Designing an antibody Fv against enterobactin esterase

The target is enterobactin/ferric enterobactin esterase from Enterobacteriaceae: MTALKVGSESWWQSKHGPEWQRLNDEMFEVTFWWRDPQGSEEYSTIKRVWVYITGVTDHHQNSQPQSMQRIAGTNVWQWKTQLNANWRGSYCFIPTERDDIFSVPSPDRLELREGWRKLLPRR

The starting design is an antibody Fv with VH and VL chains: VH: QVQLQQPGAELVKPGTSMKLSCKASGYTFVDYFMHWVKQRPGQGLEWIGMIYPSSGFTKYNENFKSKATLTVDKSSSTAYMQFSSLTSEDSAVYYCVREALDEVAASYFLGYWGQGTTLTVSS VL: DIVLTQSPASLAVSLGQRATISCRASESVILSGVDRMHWYQQKPGQPPKLLIFRADALDSGIPVRFSGSGSRTDFTLTINPVEADDVATYYCHQNKRPPFTFGSGTKLEIK

The two are predicted to dock like this:
């Protein structure tokens, strides 16, 4: 069995949404993926992919802004977080060509681009 | 093996528009940028632009933005360059070129060249 | 735009001698620690053929008598010894940033 090249069409076809892994009775580690439509950092003008997710980047938690990280040399942006097994909420990603903190979108003024997301099930 | 098939020659009248084709085979078409390069008879090479087939993302040399439009047909693994309103200055050989990955440096270069289409614009 | 200035425009060299071709960039072509400078050979009626990528890396199947050197803005392609099959036009090319420009070319001939 040959490993798929990260970011190839075949690799993306193997992805079926966020991947979760149980850490214990209360917590999951969840891995999120975003496909850069402009390719790798060689050519892409996307500098950040800001993350919005209920309970982690919420302004009520006074969290620092978070961006996904590109897997170097690929069209793959990745972000990992821990979520409670009973987590309910929504998430979205905001790609931007700006690389400064002042371009971070306010959570209170954003419409979710991907619409409402199905909640992770209790496990 | 990577192959890029281009028609050998095209003869057209000034003021018309036309679309040059580049049929790709031997690799996963959407995984790599396709570039286009112009060469007038007895002259040097000019980069026209590039397209990322997976998303349709393009980047153009400013000198060609009003002249050429790059597109792809993913189902046929074919890249196209469409001209607007041809003039005699458009008479040239046009190459499609697939990028090649330098895995050591995690960077790209122009590695796989089609045989070129000789376009003659004549009244 | 990054301008690539090649010299000389043409060069006549005896068989078995050394040919040296220069390419100067209007700014550094280093991106992420890598020189984004490449050398191509083109014979009449053929597409360009890659010789050297990343300034000094020899492409597969290219004879070792071709070599590349230089960094940042000043680059050299060396052919030693020159053989009859080397009659062609040679281009440098940068892909640090768009537009990805070519040098004006150097035509190599045998004396």
């Amino acid at each position: 069995m040959t490993a798929l090249k990260v970011g190839s069409e075949s690799w993306w076809q193997s992805k079926h949404g966020p991947e979760w892994q149980r850490l214990n009775d209360e917590m999951f580690e969840v891995t999120f993926w975003w496909r850069d439509p402009q390719g790798s950092e060689e050519y892409s003008t996307i500098k950040r992919v800001w993350v919005y997710i209920t309970g982690v980047t919420d302004h009520h938690q006074n969290s620092q802004p978070q961006s996904m990280q590109r897997i170097a040399g690929t069209n793959v942006w990745q972000w990992k977080t821990q979520l409670n097994a009973n987590w309910r909420g929504s998430y979205c990603f905001i790609p931007t060509e700006r690389d400064d903190i002042f371009s971070v979108p306010s959570p209170d003024r954003l419409e979710l681009r991907e619409g409402w997301r199905k909640l992770l099930p209790r496990r | 093996q990577v192959q890029l098939q281009q028609p050998g020659a095209e003869l057209v009248k000034p003021g018309t528009s036309m679309k040059l084709s580049c049929k790709a085979s031997g690799y996963t078409f959407v995984d790599y940028f396709m570039h286009w390069v112009k060469q007038r008879p007895g002259q040097g090479l000019e980069w026209i632009g590039m397209i990322y087939p997976s998303s349709g993302f393009t980047k153009y040399n400013e000198n060609f933005k009003s002249k050429a439009t790059l597109t792809v047909d993913k189902s046929s693994s074919t890249a196209y360059m469409q001209f607007s309103s041809l003039t005699s200055e458009d008479s040239a050989v046009y190459y499609c070129v697939r990028e090649a990955l330098d895995e050591v440096a995690a960077s790209y270069f122009l590695g796989y060249w089609g045989q070129g289409t000789t376009l003659t614009v004549s009244s | 735009d990054i301008v690539l200035t090649q010299s000389p425009a043409s060069l006549a060299v005896s068989l078995g001698q050394r040919a040296t071709i220069s390419c100067r960039a209007s700014e550094s072509v280093i991106l992420s620690g890598v020189d984004r400078m490449h050398w191509y050979q083109q014979k009449p009626g053929q597409p360009p053929k890659l010789l050297i990528f990343r300034a000094d890396a020899l492409d597969s199947g290219i004879p070792v008598r071709f070599s590349g050197s230089g960094s940042r803005t000043d680059f050299t392609l060396t052919i030693n010894p020159v053989e009859a099959d080397d009659v062609a036009t040679y281009y440098c090319h940068q892909n640090k940033r768009p537009p990805f420009t070519f040098g004006s070319g150097t035509k190599l001939e045998i004396k």

The site consists mostly of target loops: Lys5 and Ser8, the stretch from Asp36 to Tyr43, and Ala72, Gly73 and Asn75. Helical Glu9 and strand residue Arg35 complete it. Binder residues carry a VH or VL label and are numbered sequentially along each chain, not by an antibody scheme. Every structure and every effect on binding described here comes from computation, not experiment.

1. This mutant combines VH Phe33 to Ile, VH Glu99 to Lys and VL Arg36 to Ser. The phenylalanine packs against target Tyr43, the glutamate hydrogen-bonds to that tyrosine, and the arginine forms a salt bridge with target Glu42. With these mutations in place, the binder is predicted to fall far short of the starting design, which remains the running best. No reliable bound structure emerges. Losing a ring, a hydrogen-bond acceptor and a positive charge together plausibly undoes the grip on these neighbouring target residues, though no single mutation can be blamed.

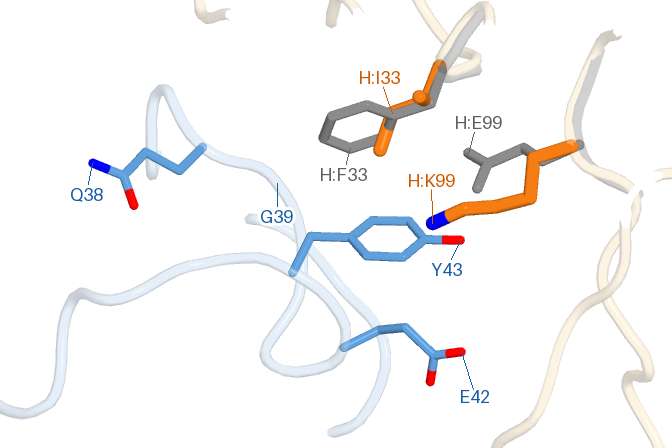
VH Phe33 to Ile and VH Glu99 to Lys, overlaid on the earlier pose near target Gln38, Gly39, Glu42 and Tyr43, with old side chains gray, new ones orange and target residues blue. Only one of the repeated predictions is pictured each time, with dashes for its possible hydrogen bonds; the description keeps to bonds found in a majority of the models.

2. The mutation is VH Phe57 to Tyr, in CDR-H2, where the ring lies against target Gln38. As far as predicted binding goes, it is severely detrimental, and the running best stands. The mutant cannot be placed on the target with confidence. Only a hydroxyl has been added, and the contacts do not explain so large an effect.

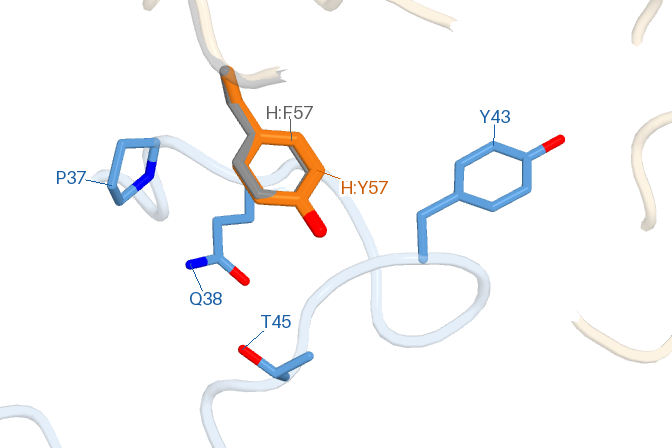
VH Phe57 to Tyr, overlaid on the earlier pose near target Pro37, Gln38, Tyr43 and Thr45.

3. Here VH Phe57 to Tyr is joined by VH Tyr108 to Trp and VH Leu110 to Trp, both in CDR-H3. VH Phe57 touches target Gln38, VH Tyr108 packs against target Glu42 and bonds to it through its own backbone, and VH Leu110 has no consistent contact. Should these mutations be adopted, the target is expected to be held more tightly, so all three enter the running best. VH Trp108 keeps the old contacts and adds hydrogen bonds to target Ser40 and the backbone of target Gly73. VH Tyr57 still rests on target Gln38, while VH Trp110 only grazes target Tyr43. Nearby, VH Phe33 gains packing on target Gln38 and Gly39, and VH Glu99 on target Tyr43. Bridging two target loops through VH Trp108 is a plausible source of the gain, but is not tested alone. The effect of VH Tyr57 evidently depends on context.

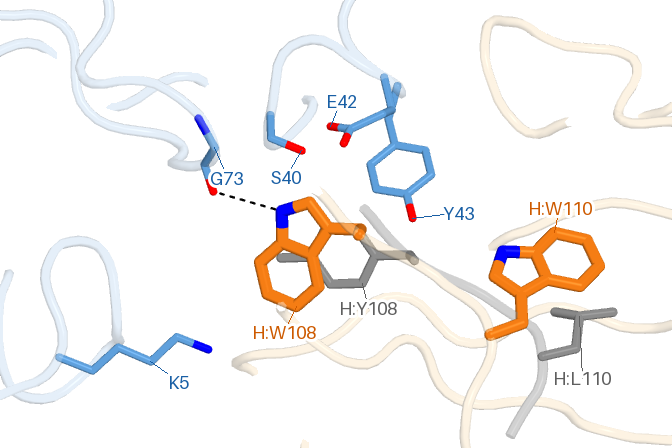
VH Tyr108 to Trp and VH Leu110 to Trp, with target Lys5, Ser40, Glu42, Tyr43 and Gly73.

4. This mutant pairs VH Glu99 to Asp with VL Lys96 to Arg. The glutamate bonds to and packs against target Tyr43, and the lysine, in CDR-L3, brushes target Glu42. With both in place, the modelled binder outperforms the running best and replaces it. Each new residue keeps its predecessor's charge and contacts. A shorter acid might hold the tyrosine with less flexibility to lose, but the contacts neither explain the gain nor show which mutation supplies it.

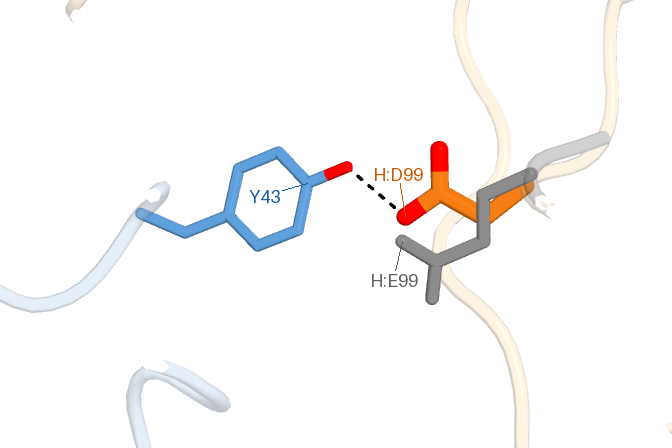
VH Glu99 to Asp, with target Tyr43.

5. The mutations are VH Phe33 to Trp and VH Ser54 to Gly. The phenylalanine, in CDR-H1, sits against target Gln38, Gly39 and Tyr43, whereas the serine, in CDR-H2, has only marginal contact with target Glu9 and Arg35. For predicted binding, the pair is strongly detrimental and is not kept. No dependable complex is obtained. The larger indole may crowd the target loop, or glycine may loosen CDR-H2; this mutant cannot separate the two.

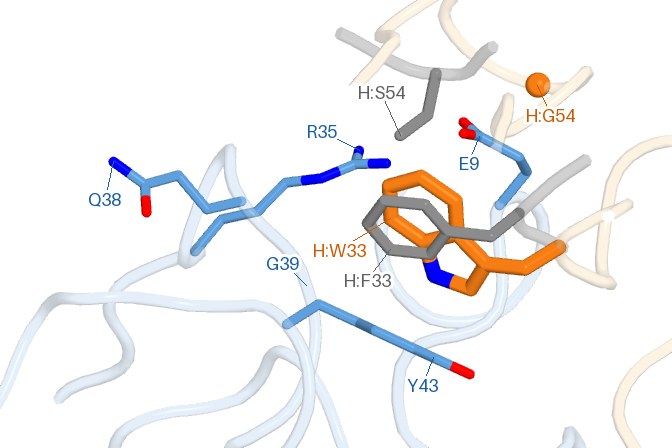
VH Phe33 to Trp and VH Ser54 to Gly, with target Glu9, Arg35, Gln38, Gly39 and Tyr43.

6. Consider VH Tyr52 to Gly. This CDR-H2 tyrosine covers target Pro37, Gln38 and Gly39 and hydrogen-bonds to target Asn75. Should glycine be adopted, the target is predicted to be held far more weakly, so the tyrosine stays. The mutant has no trustworthy bound arrangement. Proline and glycine offer surfaces that suit a flat ring, and removing the side chain presumably forfeits both that packing and the hydrogen bond.

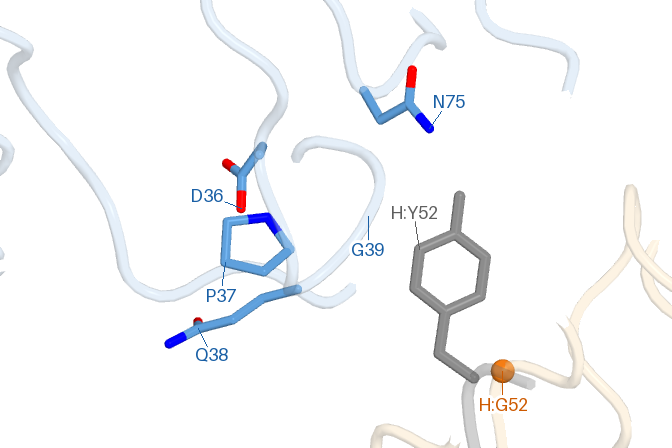
VH Tyr52 to Gly, with target Asp36, Pro37, Gln38, Gly39 and Asn75.

7. This mutant carries VH Asp31 to Asn, VH Leu101 to Asp and VH Glu103 to Trp. The aspartate touches target Ser8 and bonds to the backbone of target Glu9. The leucine skims target Lys5 and Gly73, and the glutamate forms a salt bridge with target Lys5. With these mutations in place, the binder is computed to underperform the running best by a wide margin and is set aside. Its position on the target is uncertain. Tryptophan cannot maintain the salt bridge, and the rearranged charges may also matter, but the causes remain entangled.

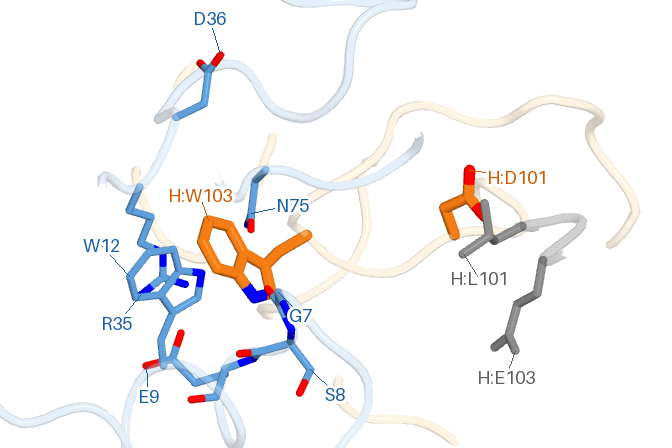
VH Glu103 to Trp and VH Leu101 to Asp, overlaid on the earlier pose near target Gly7, Ser8, Glu9, Trp12, Arg35, Asp36 and Asn75.

8. Now take VH Asp31 to Glu, VH Ser54 to Asp and VH Ser55 to Thr. VH Asp31 meets target Ser8 and Glu9, VH Ser54 lightly touches target Glu9 and Arg35, and VH Ser55 packs against target Pro37 and bonds to its backbone. As far as modelled binding goes, the combination is highly detrimental, leaving the running best unchanged. VH Glu31 and Thr55 preserve the old contacts, the glutamate adds packing on target Glu9, and VH Tyr57 gains a bond to the backbone of target Tyr43. VH Asp54 forms a salt bridge with target Arg35 but also lies close to target Glu9. Repulsion between these acids may contribute to the loss: a new charge must suit all its neighbours.

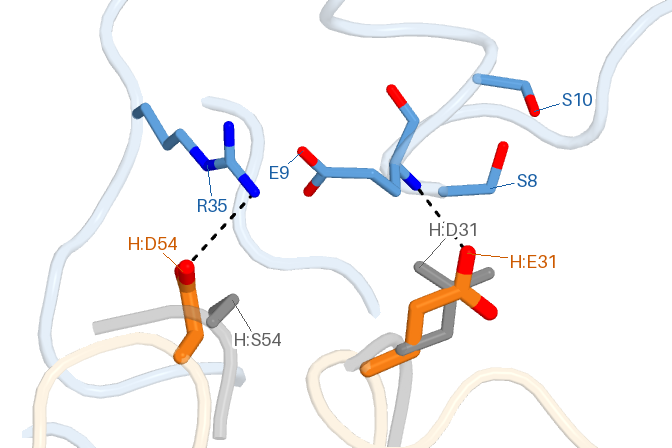
VH Asp31 to Glu and VH Ser54 to Asp, with target Ser8, Glu9, Ser10 and Arg35.

9. The mutation is VH Phe33 to His, at the ring that contacts target Gln38, Gly39 and Tyr43. Should it be adopted, the target is expected to be held more tightly, and this mutant becomes the running best. Histidine keeps the packing on target Tyr43 and hydrogen-bonds to the backbone of target Gln38, although it gives up the packing on target Gln38 and Gly39, and VH His35 loses touch with target Tyr43. A compact polar ring probably suits this spot because it can serve both an aromatic neighbour and an exposed backbone.

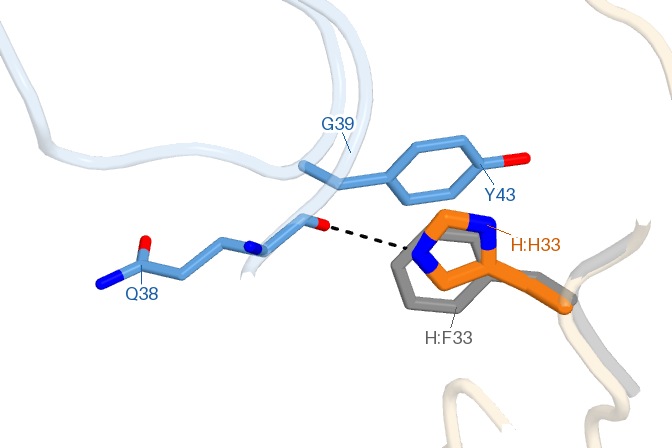
VH Phe33 to His, with target Gln38, Gly39 and Tyr43.

10. In VH Tyr52 to Ser, a small alcohol replaces the ring that spans target Pro37 to Gly39 and bonds to target Asn75. With serine in place, the binder is predicted to underperform the running best and is dropped. The serine scarcely reaches target Pro37, and VH His33 loses its bond to target Gln38. VH Tyr57 now bonds to that glutamine and VH His35 touches target Tyr43 again, but these apparently do not compensate. A hydroxyl seems of little use without the ring that positions it.

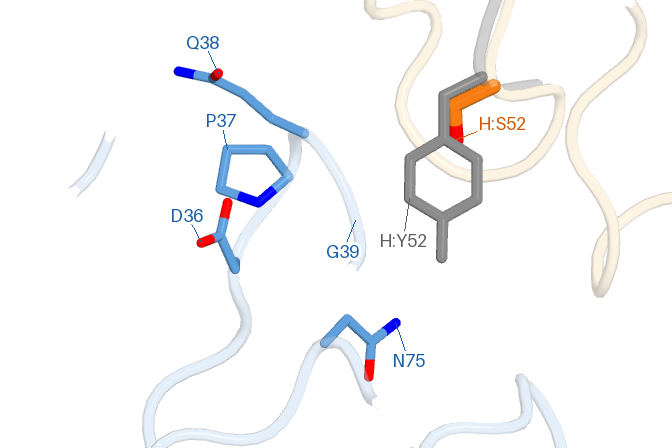
VH Tyr52 to Ser, with target Asp36, Pro37, Gln38, Gly39 and Asn75.

11. The mutation is VH Trp108 to Asn. The tryptophan engages target Ser40, Glu42 and the backbone of Gly73. For computed binding, asparagine is detrimental, so tryptophan is retained. VH Asn108 keeps the contacts with target Ser40 and Glu42, and adds a side-chain bond to the latter, but no longer bonds to target Gly73. Elsewhere, VH His35, Ser54 and Leu101 pick up contacts with target Tyr43, Arg35 and Gly73, respectively. The shorter side chain's loss of reach and surface likely outweighs these additions.

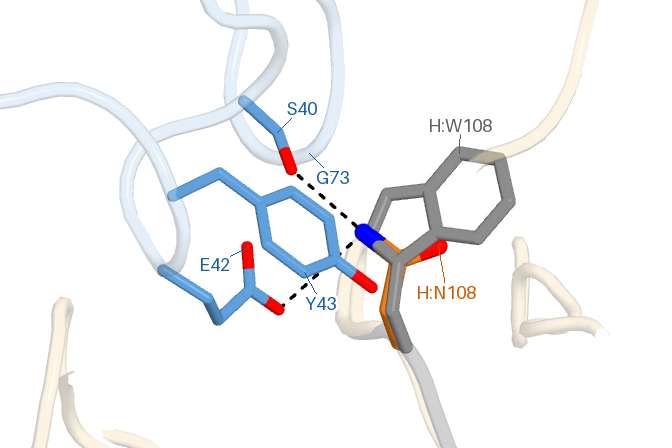
VH Trp108 to Asn, with target Ser40, Glu42, Tyr43 and Gly73.

12. This mutant combines VH His33 to Trp with VH Ser107 to Tyr. The histidine bonds to the backbone of target Gln38 and packs against target Tyr43, while the serine just brushes target Glu42. Should both be adopted, the predicted hold on the target is far weaker, and neither is carried forward. No convincing complex results. Tryptophan at VH 33 has now accompanied a large loss twice, which suggests limited room, though each time a second mutation could be responsible.

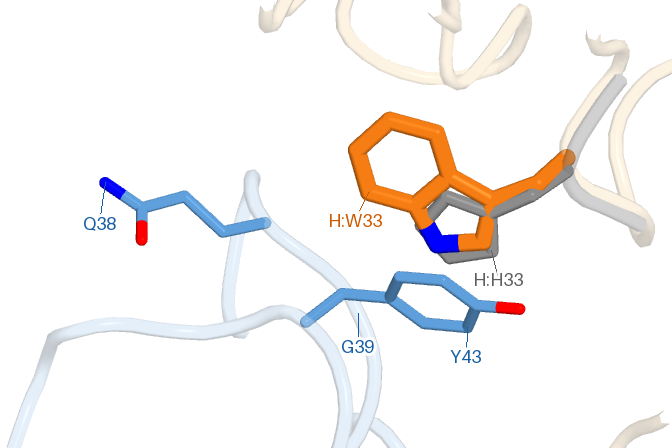
VH His33 to Trp, with target Gln38, Gly39 and Tyr43.

13. VH Tyr52 to Gln puts a flexible amide where the ring meets target Pro37, Gln38, Gly39 and Asn75. With glutamine in place, the modelled binder falls far behind the running best, which stands. The new side chain makes only glancing contact with target Pro37, although VH His35 regains target Tyr43. Glycine, serine and glutamine together suggest that this position needs the tyrosine's broad face and well-placed hydroxyl. The contacts do not show why glutamine fares worse than serine.

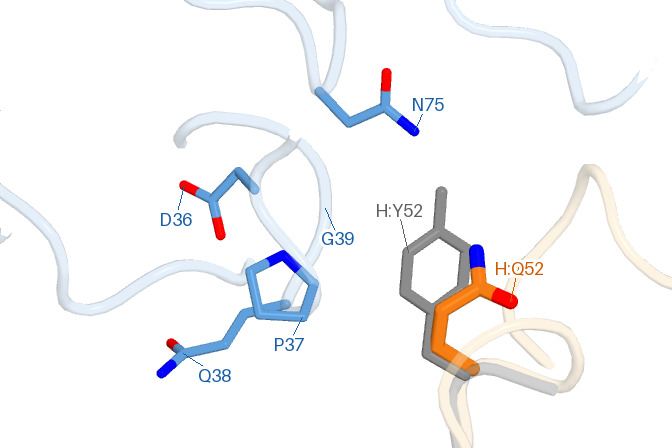
VH Tyr52 to Gln, with target Asp36, Pro37, Gln38, Gly39 and Asn75.

14. The mutation is VH Trp108 to Arg, again at the residue linking target Ser40 and Glu42 with Gly73. As far as predicted binding goes, it is roughly neutral, and the running best keeps tryptophan. Arginine loses the bond to target Ser40 but preserves the contacts with target Glu42 and Gly73 and adds packing on target Tyr43. VH His35, Ser54 and Leu101 gain the same contacts as in the asparagine mutant. Tryptophan and arginine both reach the backbone of target Gly73, whereas tyrosine and asparagine do not, so a far-reaching donor may matter more than aromaticity.

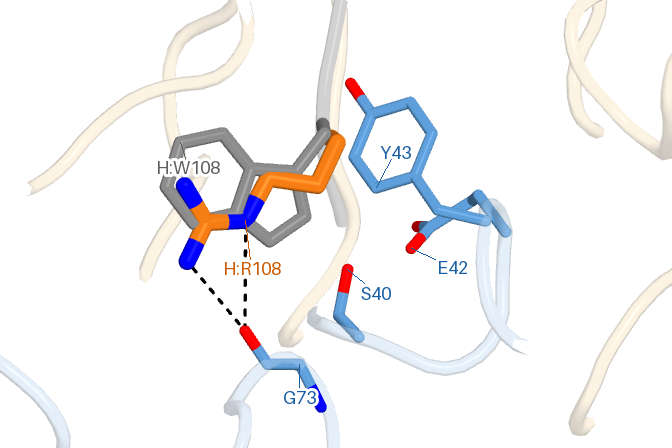
VH Trp108 to Arg, with target Ser40, Glu42, Tyr43 and Gly73.

15. Here VH His33 to Lys accompanies VL Arg97 to Lys. The histidine contacts target Gln38 and Tyr43, and the arginine lies at the fringe of target Glu42. Should the pair be adopted, the target is expected to be held much more weakly, so the running best is unchanged. The binding geometry cannot be assigned reliably. Lysine can donate hydrogen bonds but offers no ring to target Tyr43, which is a plausible cause, although the VL mutation may contribute.

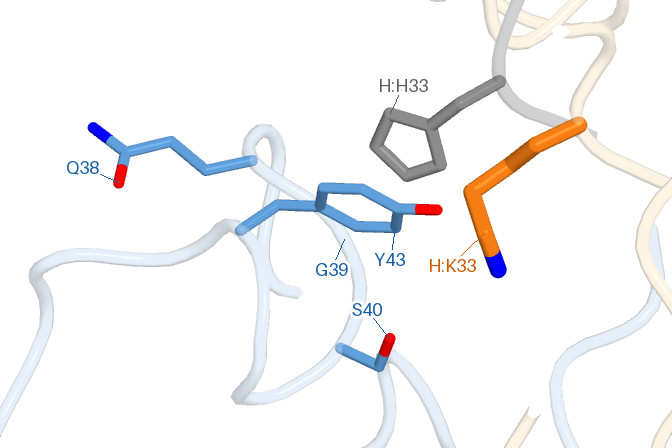
VH His33 to Lys, with target Gln38, Gly39, Ser40 and Tyr43.

16. VH Asp31 to Glu is now made alone, at the residue that packs against target Ser8 and bonds to the backbone of target Glu9. With glutamate in place, the binder is predicted to underperform the running best, and aspartate stays. The old contacts persist, with extra packing on target Glu9. Target Lys5 gains a salt bridge with VH Glu103 but loses a hydrogen bond with VH Tyr32. The longer acid may sit uneasily against target Glu9, and it may also account for part of the loss in mutant 8.

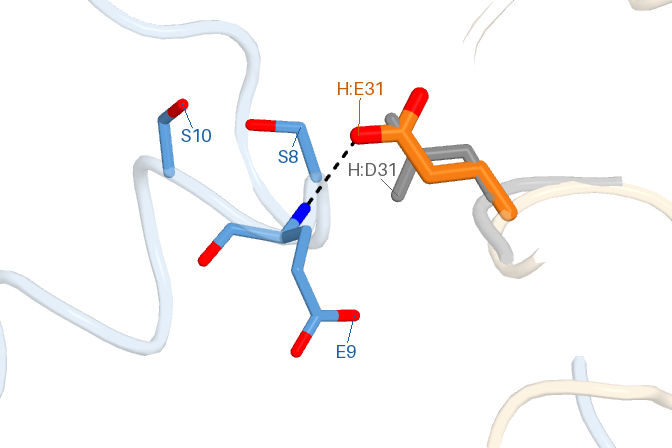
VH Asp31 to Glu, with target Ser8, Glu9 and Ser10.

The overall best is mutant 9, which has a confidently modelled interface and is predicted to bind far better than the starting design. It carries VH Phe33 to His, Phe57 to Tyr, Glu99 to Asp, Tyr108 to Trp and Leu110 to Trp, together with VL Lys96 to Arg.

Its sequence is: VH: QVQLQQPGAELVKPGTSMKLSCKASGYTFVDYHMHWVKQRPGQGLEWIGMIYPSSGYTKYNENFKSKATLTVDKSSSTAYMQFSSLTSEDSAVYYCVRDALDEVAASWFWGYWGQGTTLTVSS VL: DIVLTQSPASLAVSLGQRATISCRASESVILSGVDRMHWYQQKPGQPPKLLIFRADALDSGIPVRFSGSGSRTDFTLTINPVEADDVATYYCHQNRRPPFTFGSGTKLEIK

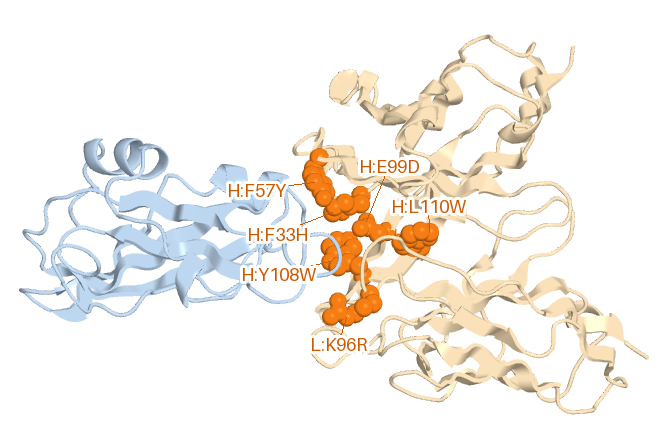
The whole final complex, with the target pale blue, the binder pale orange and side chains that differ from the start as orange spheres.

The predictions favor a binder centred on the target loop from Pro37 to Tyr43. At its Pro37 end, they favor tyrosine at VH 52, covering the loop and bonding to target Asn75, with VH Ser55 and Tyr57 alongside. Around target Tyr43, they favor a compact ring that can hydrogen-bond at VH 33 and an acid at VH 99, with packing from VH Met50 and VL Phe100. Target Glu42 is met by the positive charge of VL Arg36, by VL Leu31, and by a large donor at VH 108, tryptophan or arginine, that also reaches target Gly73. At the edge, the short VH Asp31 is preferred beside target Ser8 and Glu9, while VH Tyr32 bonds to target Lys5.

The predictions argue against losing the tyrosine at VH 52, shortening VH 108 to asparagine or lengthening the acid at VH 31. More tentatively, because these mutations came only in combination, they disfavor bulky or non-aromatic residues at VH 33, an acid at VH 54 beside target Glu9, and the loss of charged partners for target Lys5 and Glu42.